# Review of a minibinder against holo-[acyl-carrier-protein] synthase

The starting design is a 63-residue, three-helix minibinder that lays its first helix against a mostly helical face of holo-[acyl-carrier-protein] synthase from Gammaproteobacteria. All structures and effects on binding described here are computed, not measured.

Target sequence: MAVIIGIGVDIVDVNRIARLLDRFGYRFLRKILVEREFKAELSERRLAAYLAKQFAAKEAVSKALGTGVRAGVGFRSIKVLRDPYGKPYVELSGQAAEQAEMLGARFIHISLSDERDFAIAYATASSMI

Starting design: NLEEESELGDLIIDLFLKTSDDGASEEDKALFARARAAVQEHGGPTPELERRFISQIRAALAR

Modelled complex:
């Protein structure tokens, strides 16, 4: 059995995220994030960068699961959280969790980075650590 | 309400999310661009813009 079942990468233009946040505000943010992912007291620039990282991470995870973010596997079924030291980790729910179970993907690992104009995320789905 | 919901606003966001995928069609990208530009020009969704775009966006999302 394969240790690595899938991989995914995604890159996001922070300025495109910023423009949608400017126009739609909380309505846009809640389409992507669940409440546990909200961060308090960010400037508009920092919020756009954060949301771009979350968006890129969720896209990368969905690609690693072989689905992309499509019918039934939505952005809100993939939570990208931070531990007390700031390290990102993933929790799956709904159809994302069902897809991971079908594939034997017991572990999701991610890495995130951002630069002024872009956020990038890399994800693996694996049967073993 | 400052963030009063409209069906068109939600549909535009959903279309953006669909068109961010690697395999997104050029037709869907163009529809998103037209709808966003029209809403921006009018300062927000209007009943006329809703009549113009909702069916098209719903069809795109169903594809």
């Amino acid at each position: 059995m394969a240790v690595i079942i899938g991989i995914g990468v995604d890159i996001v233009d922070v300025n495109r995220i910023a423009r949608l946040l400017d126009r739609f505000g909380y309505r846009f943010l809640r389409k992507i994030l669940v409440e546990r992912e909200f961060k308090a007291e960010l400037s508009e620039r920092r919020l756009a960068a954060y949301l771009a990282k979350q968006f890129a991470a969720k896209e990368a995870v969905s690609k690693a699961l072989g689905t992309g973010v499509r019918a039934g596997v939505g952005f809100r079924s993939i939570k990208v959280l931070r531990d007390p030291y700031g390290k990102p980790y993933v929790e799956l729910s709904g159809q994302a969790a069902e897809q991971a179970e079908m594939l034997g993907a017991r572990f999701i690992h991610i890495s995130l980075s951002d630069e002024r104009d872009f956020a990038i995320a890399y994800a693996t789905a694996s049967s073993m650590i | 309400n400052l963030e009063e919901e409209s069906e068109l606003g939600d549909l535009i966001i959903d279309l953006f999310l669909k068109t961010s995928d690697d395999g997104a069609s050029e037709e869907d990208k163009a529809l998103f661009a037209r709808a966003r530009a029209a809403v921006q020009e009018h300062g927000g969704p209007t009943p006329e813009l809703e009549r113009r775009f909702i069916s098209q966006i719903r069809a795109a999302l169903a594809r």

Along binder helix 1, I12, I13, F16, L17 and S20 cover a hydrophobic patch that includes target L20, F24, F28, I32, F55 and F75. Charged residues border it: binder D10 and D14 form salt bridges with target R27 and K31, and in the following loop binder D21 and D22 pair with target R70 and K63. Each mutant is made from, and compared with, the best design so far, called the incumbent. All mutations are in the binder.

## 1. D22G

D22G is predicted to leave binding about the same, so the starting design remains the incumbent. Glycine gives up the loop's salt bridge with target K63, but also removes a negative charge near target D10, and binder D21 no longer sits close to target E59. Lost attraction and relieved repulsion may cancel.

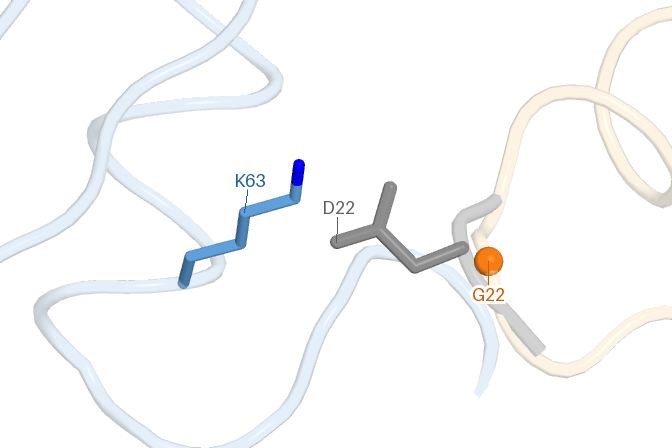
D22G beside target K63, with the old side chain in gray, the new one in orange and target residues in blue. The close-ups each come from a single predicted structure, whose polar contacts are dashed; the text counts only contacts that most of the models share.

## 2. E5R

The charge reversal E5R is expected to make little difference and is not kept. This helix 1 glutamate only grazes target R27 and R30, and arginine finds no lasting partner, which suggests a peripheral position. The salt bridge from binder D21 to target R70 also disappears, at no evident net cost.

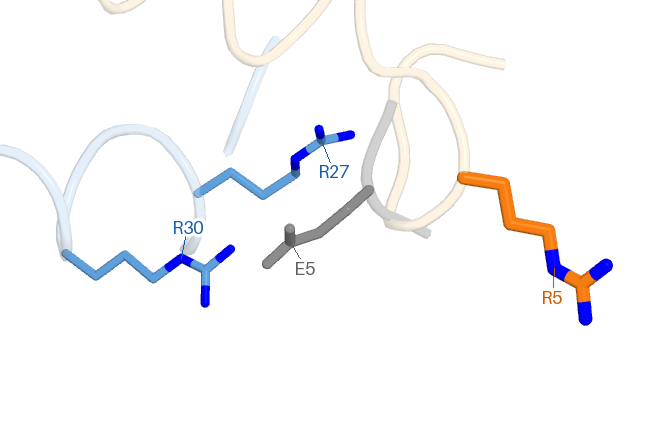
E5R with target R27 and R30.

## 3. G9A

G9A is predicted to boost binding greatly, and this mutant becomes the incumbent. Glycine hardly reaches target F24 and R27, whereas alanine rests against both. The added methyl group probably fills a small gap, and alanine's greater helix propensity may also steady helix 1.

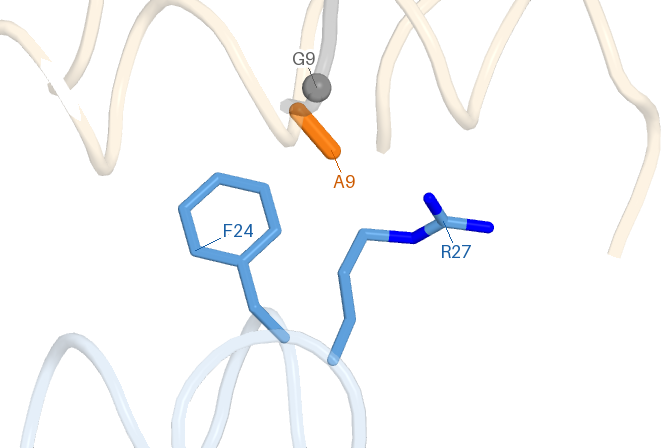
G9A with target F24 and R27.

## 4. I13Y and R36V

Together, I13Y and R36V are expected to hurt binding severely, and neither is kept. In the incumbent, binder I13 nestles among target F24, R27, F28 and K31, while binder R36 on helix 2 lies near the like-charged target R19. The mutant cannot be placed reliably, so its contacts are unknown. Tyrosine may be too bulky for the isoleucine's site, but the two effects cannot be separated.

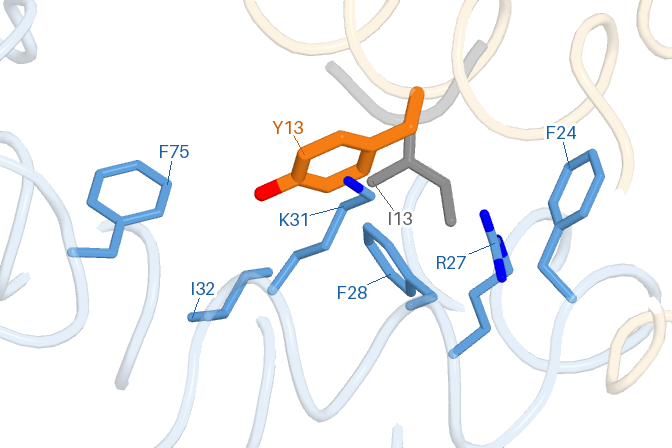
I13Y with target F24, R27, F28, K31, I32 and F75.

## 5. D21Q and E50R

The pair D21Q and E50R is predicted to boost binding, and both pass into the new incumbent. Glutamine trades the loop's salt bridge with target R70 for packing against that residue, and removes a negative charge near target E59. Binder position 50, on helix 3, has no persistent target contact before or after. Elsewhere, binder V39 gains a backbone hydrogen bond to target R23. Reduced repulsion is a plausible cause, although neither mutation is tested alone.

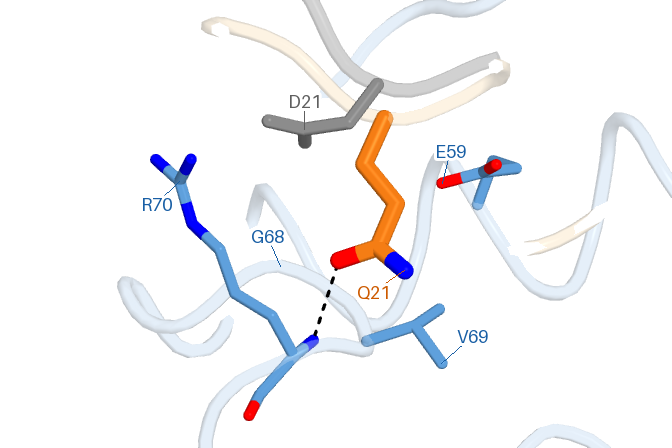
D21Q with target E59, G68, V69 and R70.

## 6. H42P

With H42P, predicted binding is essentially unchanged, and the incumbent stays. Neither histidine nor proline engages the target from this loop, which appears to tolerate a more constrained backbone.

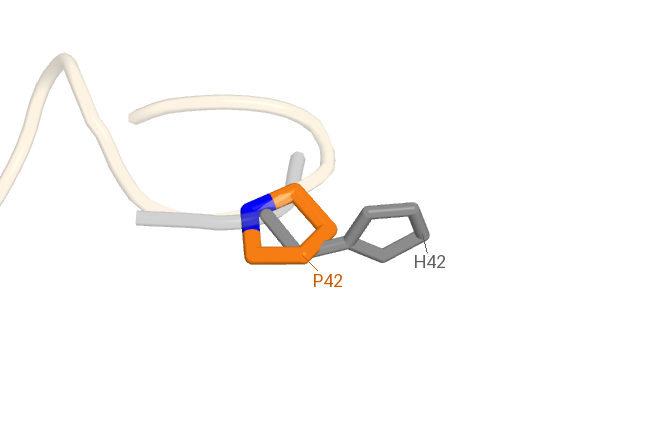
H42P, with no target residue near enough to be drawn.

## 7. F16R

F16R is predicted to diminish binding sharply and is dropped. The phenylalanine on helix 1 sits against target R16, I17, L20, F28 and F55, while the mutant has no dependable bound arrangement. Arginine probably sacrifices that packing and brings a positive charge into a largely nonpolar pocket edged by target R16.

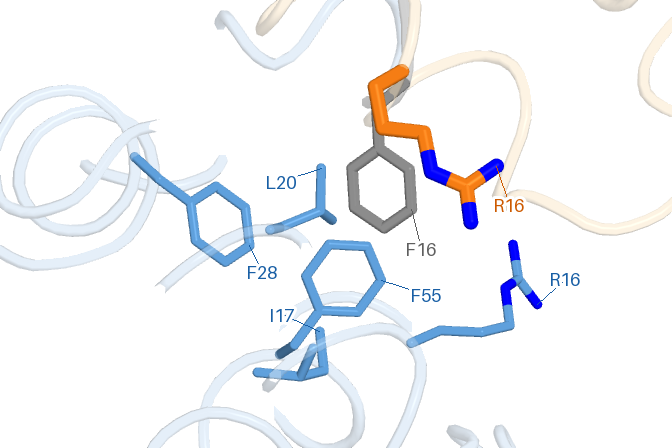
F16R with target R16, I17, L20, F28 and F55.

## 8. F16L and Q21E

Combining F16L with Q21E is expected to hurt binding badly, so the incumbent stands. Of the phenylalanine's partners, leucine retains only target L20. The new glutamate touches target V69 and hydrogen-bonds to the backbone of target R70. Binder S20, D22 and F32 also lose their respective contacts with target F55, K63 and L20. An underfilled pocket could explain the result, though restoring a negative charge at binder position 21 may contribute.

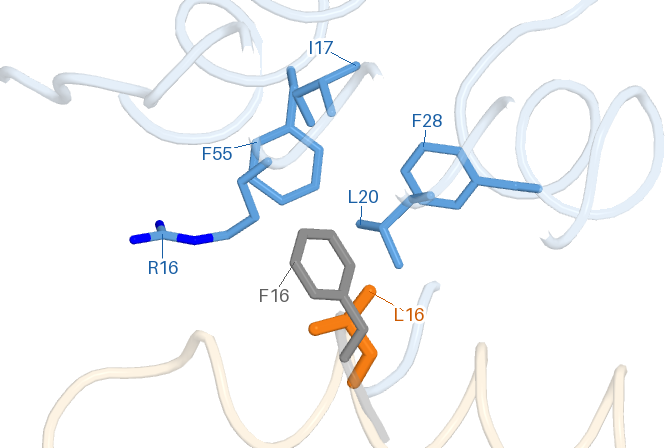
F16L with target R16, I17, L20, F28 and F55.

## 9. S20K

S20K is predicted to diminish binding by a wide margin and is set aside. Lysine keeps the serine's contact with target F55 but places a positive charge near target R16. Repulsion, perhaps with crowding at the end of helix 1, seems to outweigh new packing between binder V39 and target R23.

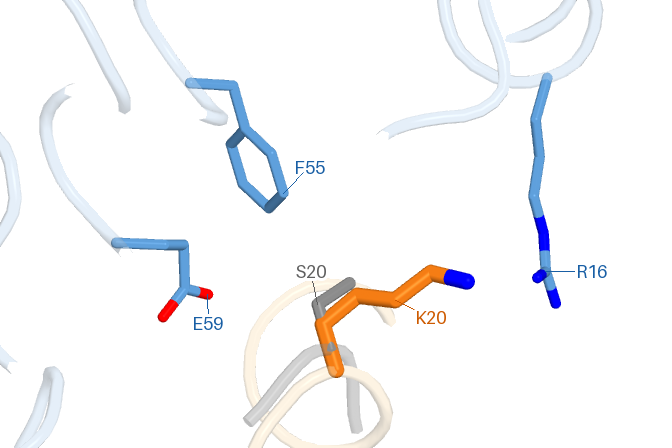
S20K with target R16, F55 and E59.

## 10. R36F

On helix 2, R36F is expected to help binding, and it joins the incumbent. Arginine holds a like charge near target R19, whereas phenylalanine lies against target R19, L20, R23 and F24. The likely benefit is twofold: repulsion disappears, and the ring extends the hydrophobic interface, to which the aliphatic stems of arginines can contribute.

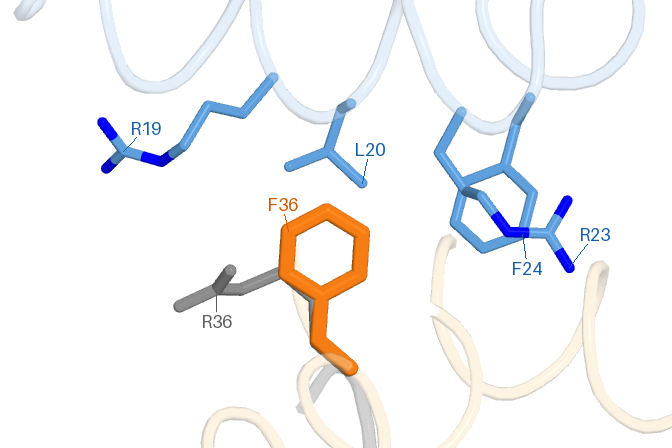
R36F with target R19, L20, R23 and F24.

## 11. Q40E

Q40E has little predicted effect on binding and is not carried forward. Glutamine on helix 2 just brushes target R23, while glutamate forms a salt bridge with target R19. Binder V39 gains packing with target F24, and binder D10 loses it with target K31. The new ion pair may only repay the cost of shedding water.

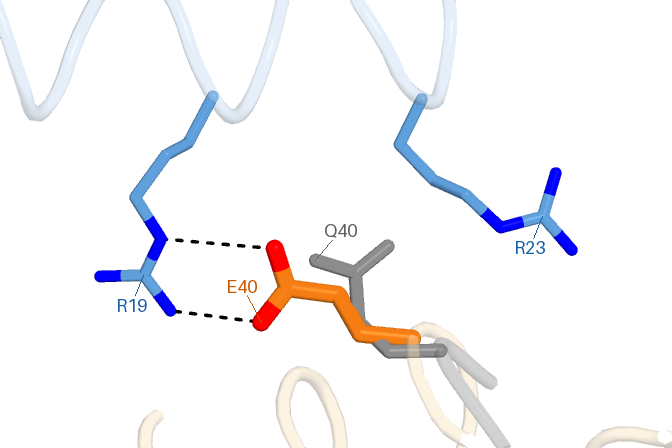
Q40E with target R19 and R23.

## 12. D10A

D10A is expected to hurt binding, so the aspartate stays. It forms a salt bridge with target R27 and leans on target K31, while alanine keeps only a glancing contact with target R27. An acid on this part of helix 1 appears to suit these basic neighbors.

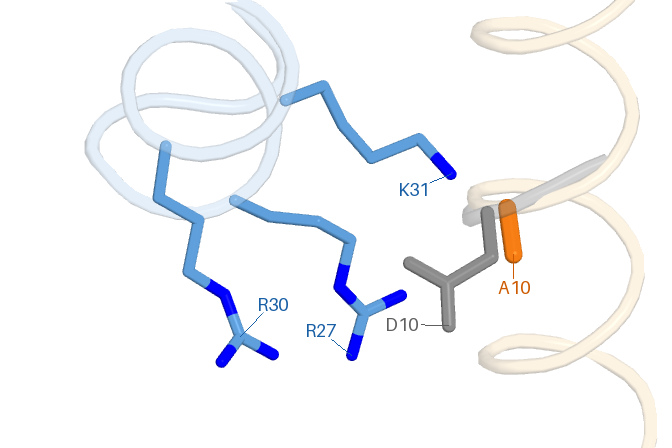
D10A with target R27, R30 and K31.

## 13. D10R and F32E

The mutant carrying D10R and F32E is predicted to diminish binding greatly and is rejected. Arginine loses the aspartate's contacts with target R27 and K31. On helix 2, glutamate exchanges packing against target L20 for a salt bridge with target R16. Binder S6 also loses a hydrogen bond to target R27, and binder L17 parts from target I32. Both mutations plausibly contribute, in unknown shares.

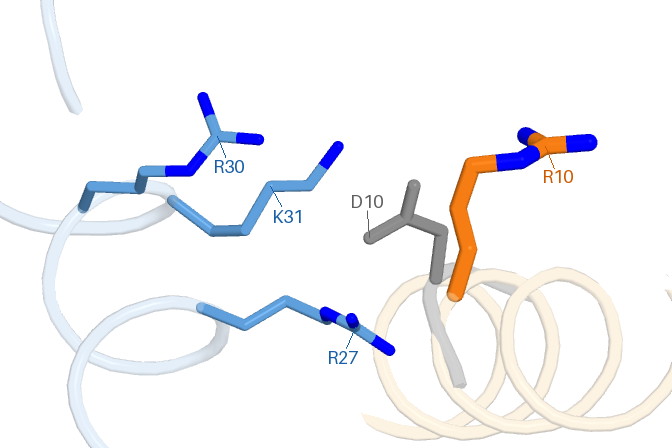
D10R with target R27, R30 and K31.

## 14. L17F

Binding is predicted to hold level with L17F, and the incumbent keeps leucine. From helix 1, leucine touches target I32, F55 and F75. Phenylalanine retains these and adds target F28, K31, A71 and G72, while binder D14 also reaches target A71. The contacts do not explain why this broader footprint brings no gain.

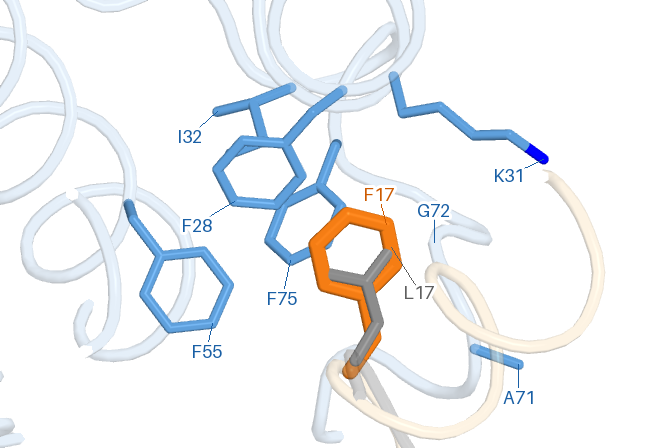
L17F with target F28, K31, I32, F55, A71, G72 and F75.

## 15. V39D

V39D is expected neither to help nor to hurt appreciably, and is not adopted. Both residues rest against target R23, but a salt bridge replaces the valine's backbone hydrogen bond to it. This looks like an even exchange on helix 2.

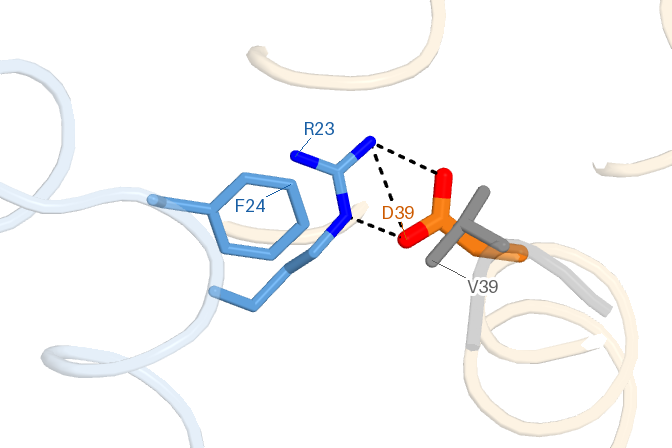
V39D with target R23 and F24.

## 16. F16I

F16I is predicted to diminish binding steeply, leaving the incumbent in place. Isoleucine still meets target R16 and L20 but no longer reaches target I17 and F28. As a single mutation, it suggests that hydrophobicity is not enough here and that the pocket needs the ring's reach and flat shape.

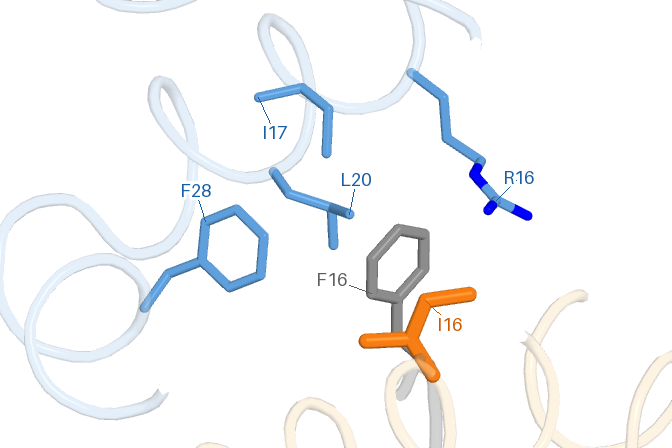
F16I with target R16, I17, L20 and F28.

## 17. F32R

F32R is expected to hurt binding and is discarded. Helix 2 loses its phenylalanine contact with target L20 at this position and gains a positive charge near target R16. Both changes are probably unfavorable, and new packing between binder Q40 and target R23 does not make up for them.

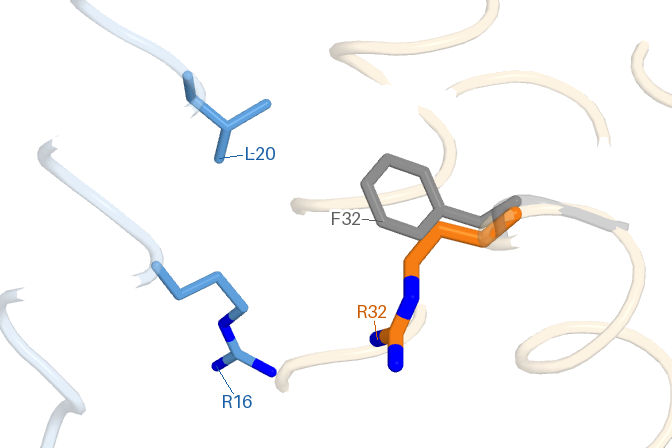
F32R with target R16 and L20.

## 18. Q40T

Predicted binding scarcely moves with Q40T, so glutamine stays. Threonine sits more closely against target R23, but as with Q40E, an added contact at this edge of the interface seems to be worth little.

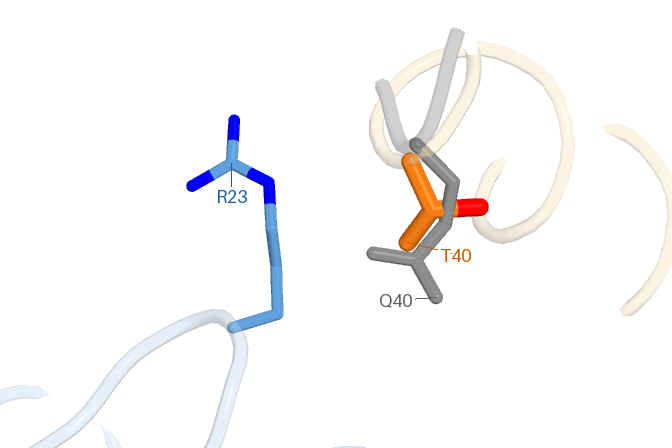
Q40T with target R23.

## 19. S6A

S6A is predicted to be about neutral for binding and is not kept. On helix 1, serine hydrogen-bonds to target R27 through both backbone and side chain. Alanine only skims that arginine, and binder A9 stops packing against it too. These hydrogen bonds may add little because water can replace them.

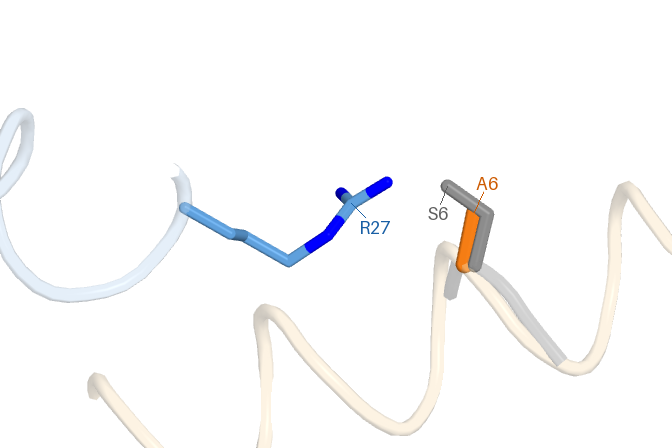
S6A with target R27.

## The best design and what the target favors

The best design overall is mutant 10, which carries G9A, D21Q, R36F and E50R. It is predicted to bind far better than the starting design, and its interface is modelled with confidence. In that model, binder Q21 rests against target V69 and hydrogen-bonds to its backbone.

Final design: NLEEESELADLIIDLFLKTSQDGASEEDKALFARAFAAVQEHGGPTPELRRRFISQIRAALAR

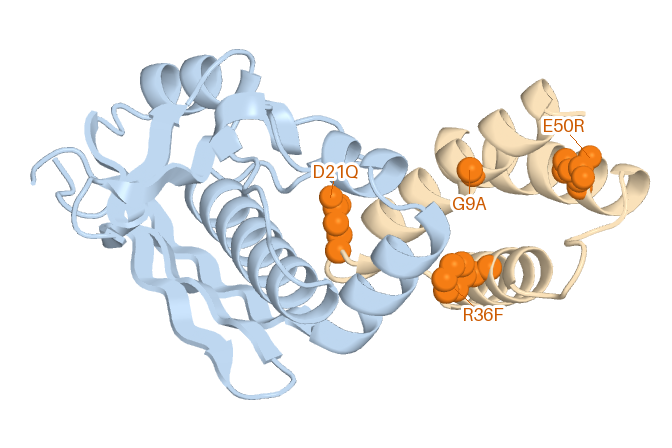
The whole final complex, with the target in pale blue, the binder in pale orange and the side chains that differ from the start as orange spheres.

The predictions favor a closely fitted hydrophobic face on binder helix 1. F16 is the clearest requirement, since every mutant that replaces it fares far worse. Binder position 9 prefers alanine to glycine against target F24 and R27, and position 17 accepts leucine or phenylalanine. Binder I13 is central and worth retaining, although its only replacement comes with a second mutation. Binder I12 and D14 contact target F24 and K31 respectively, but remain untested. On helix 2, the predictions favor phenylalanines at positions 32 and 36, both against target L20.

Around this core, they favor an acid at binder position 10, facing target R27, and serine over lysine at position 20. Neutral glutamine at binder position 21 is supported only jointly with E50R. The substitutions tried at binder positions 5, 6, 22, 39, 40 and 42 change little, even when they add a salt bridge. The main things to avoid are losing the aromatic ring at binder position 16 and placing positive charge near target R16, R19 or R27.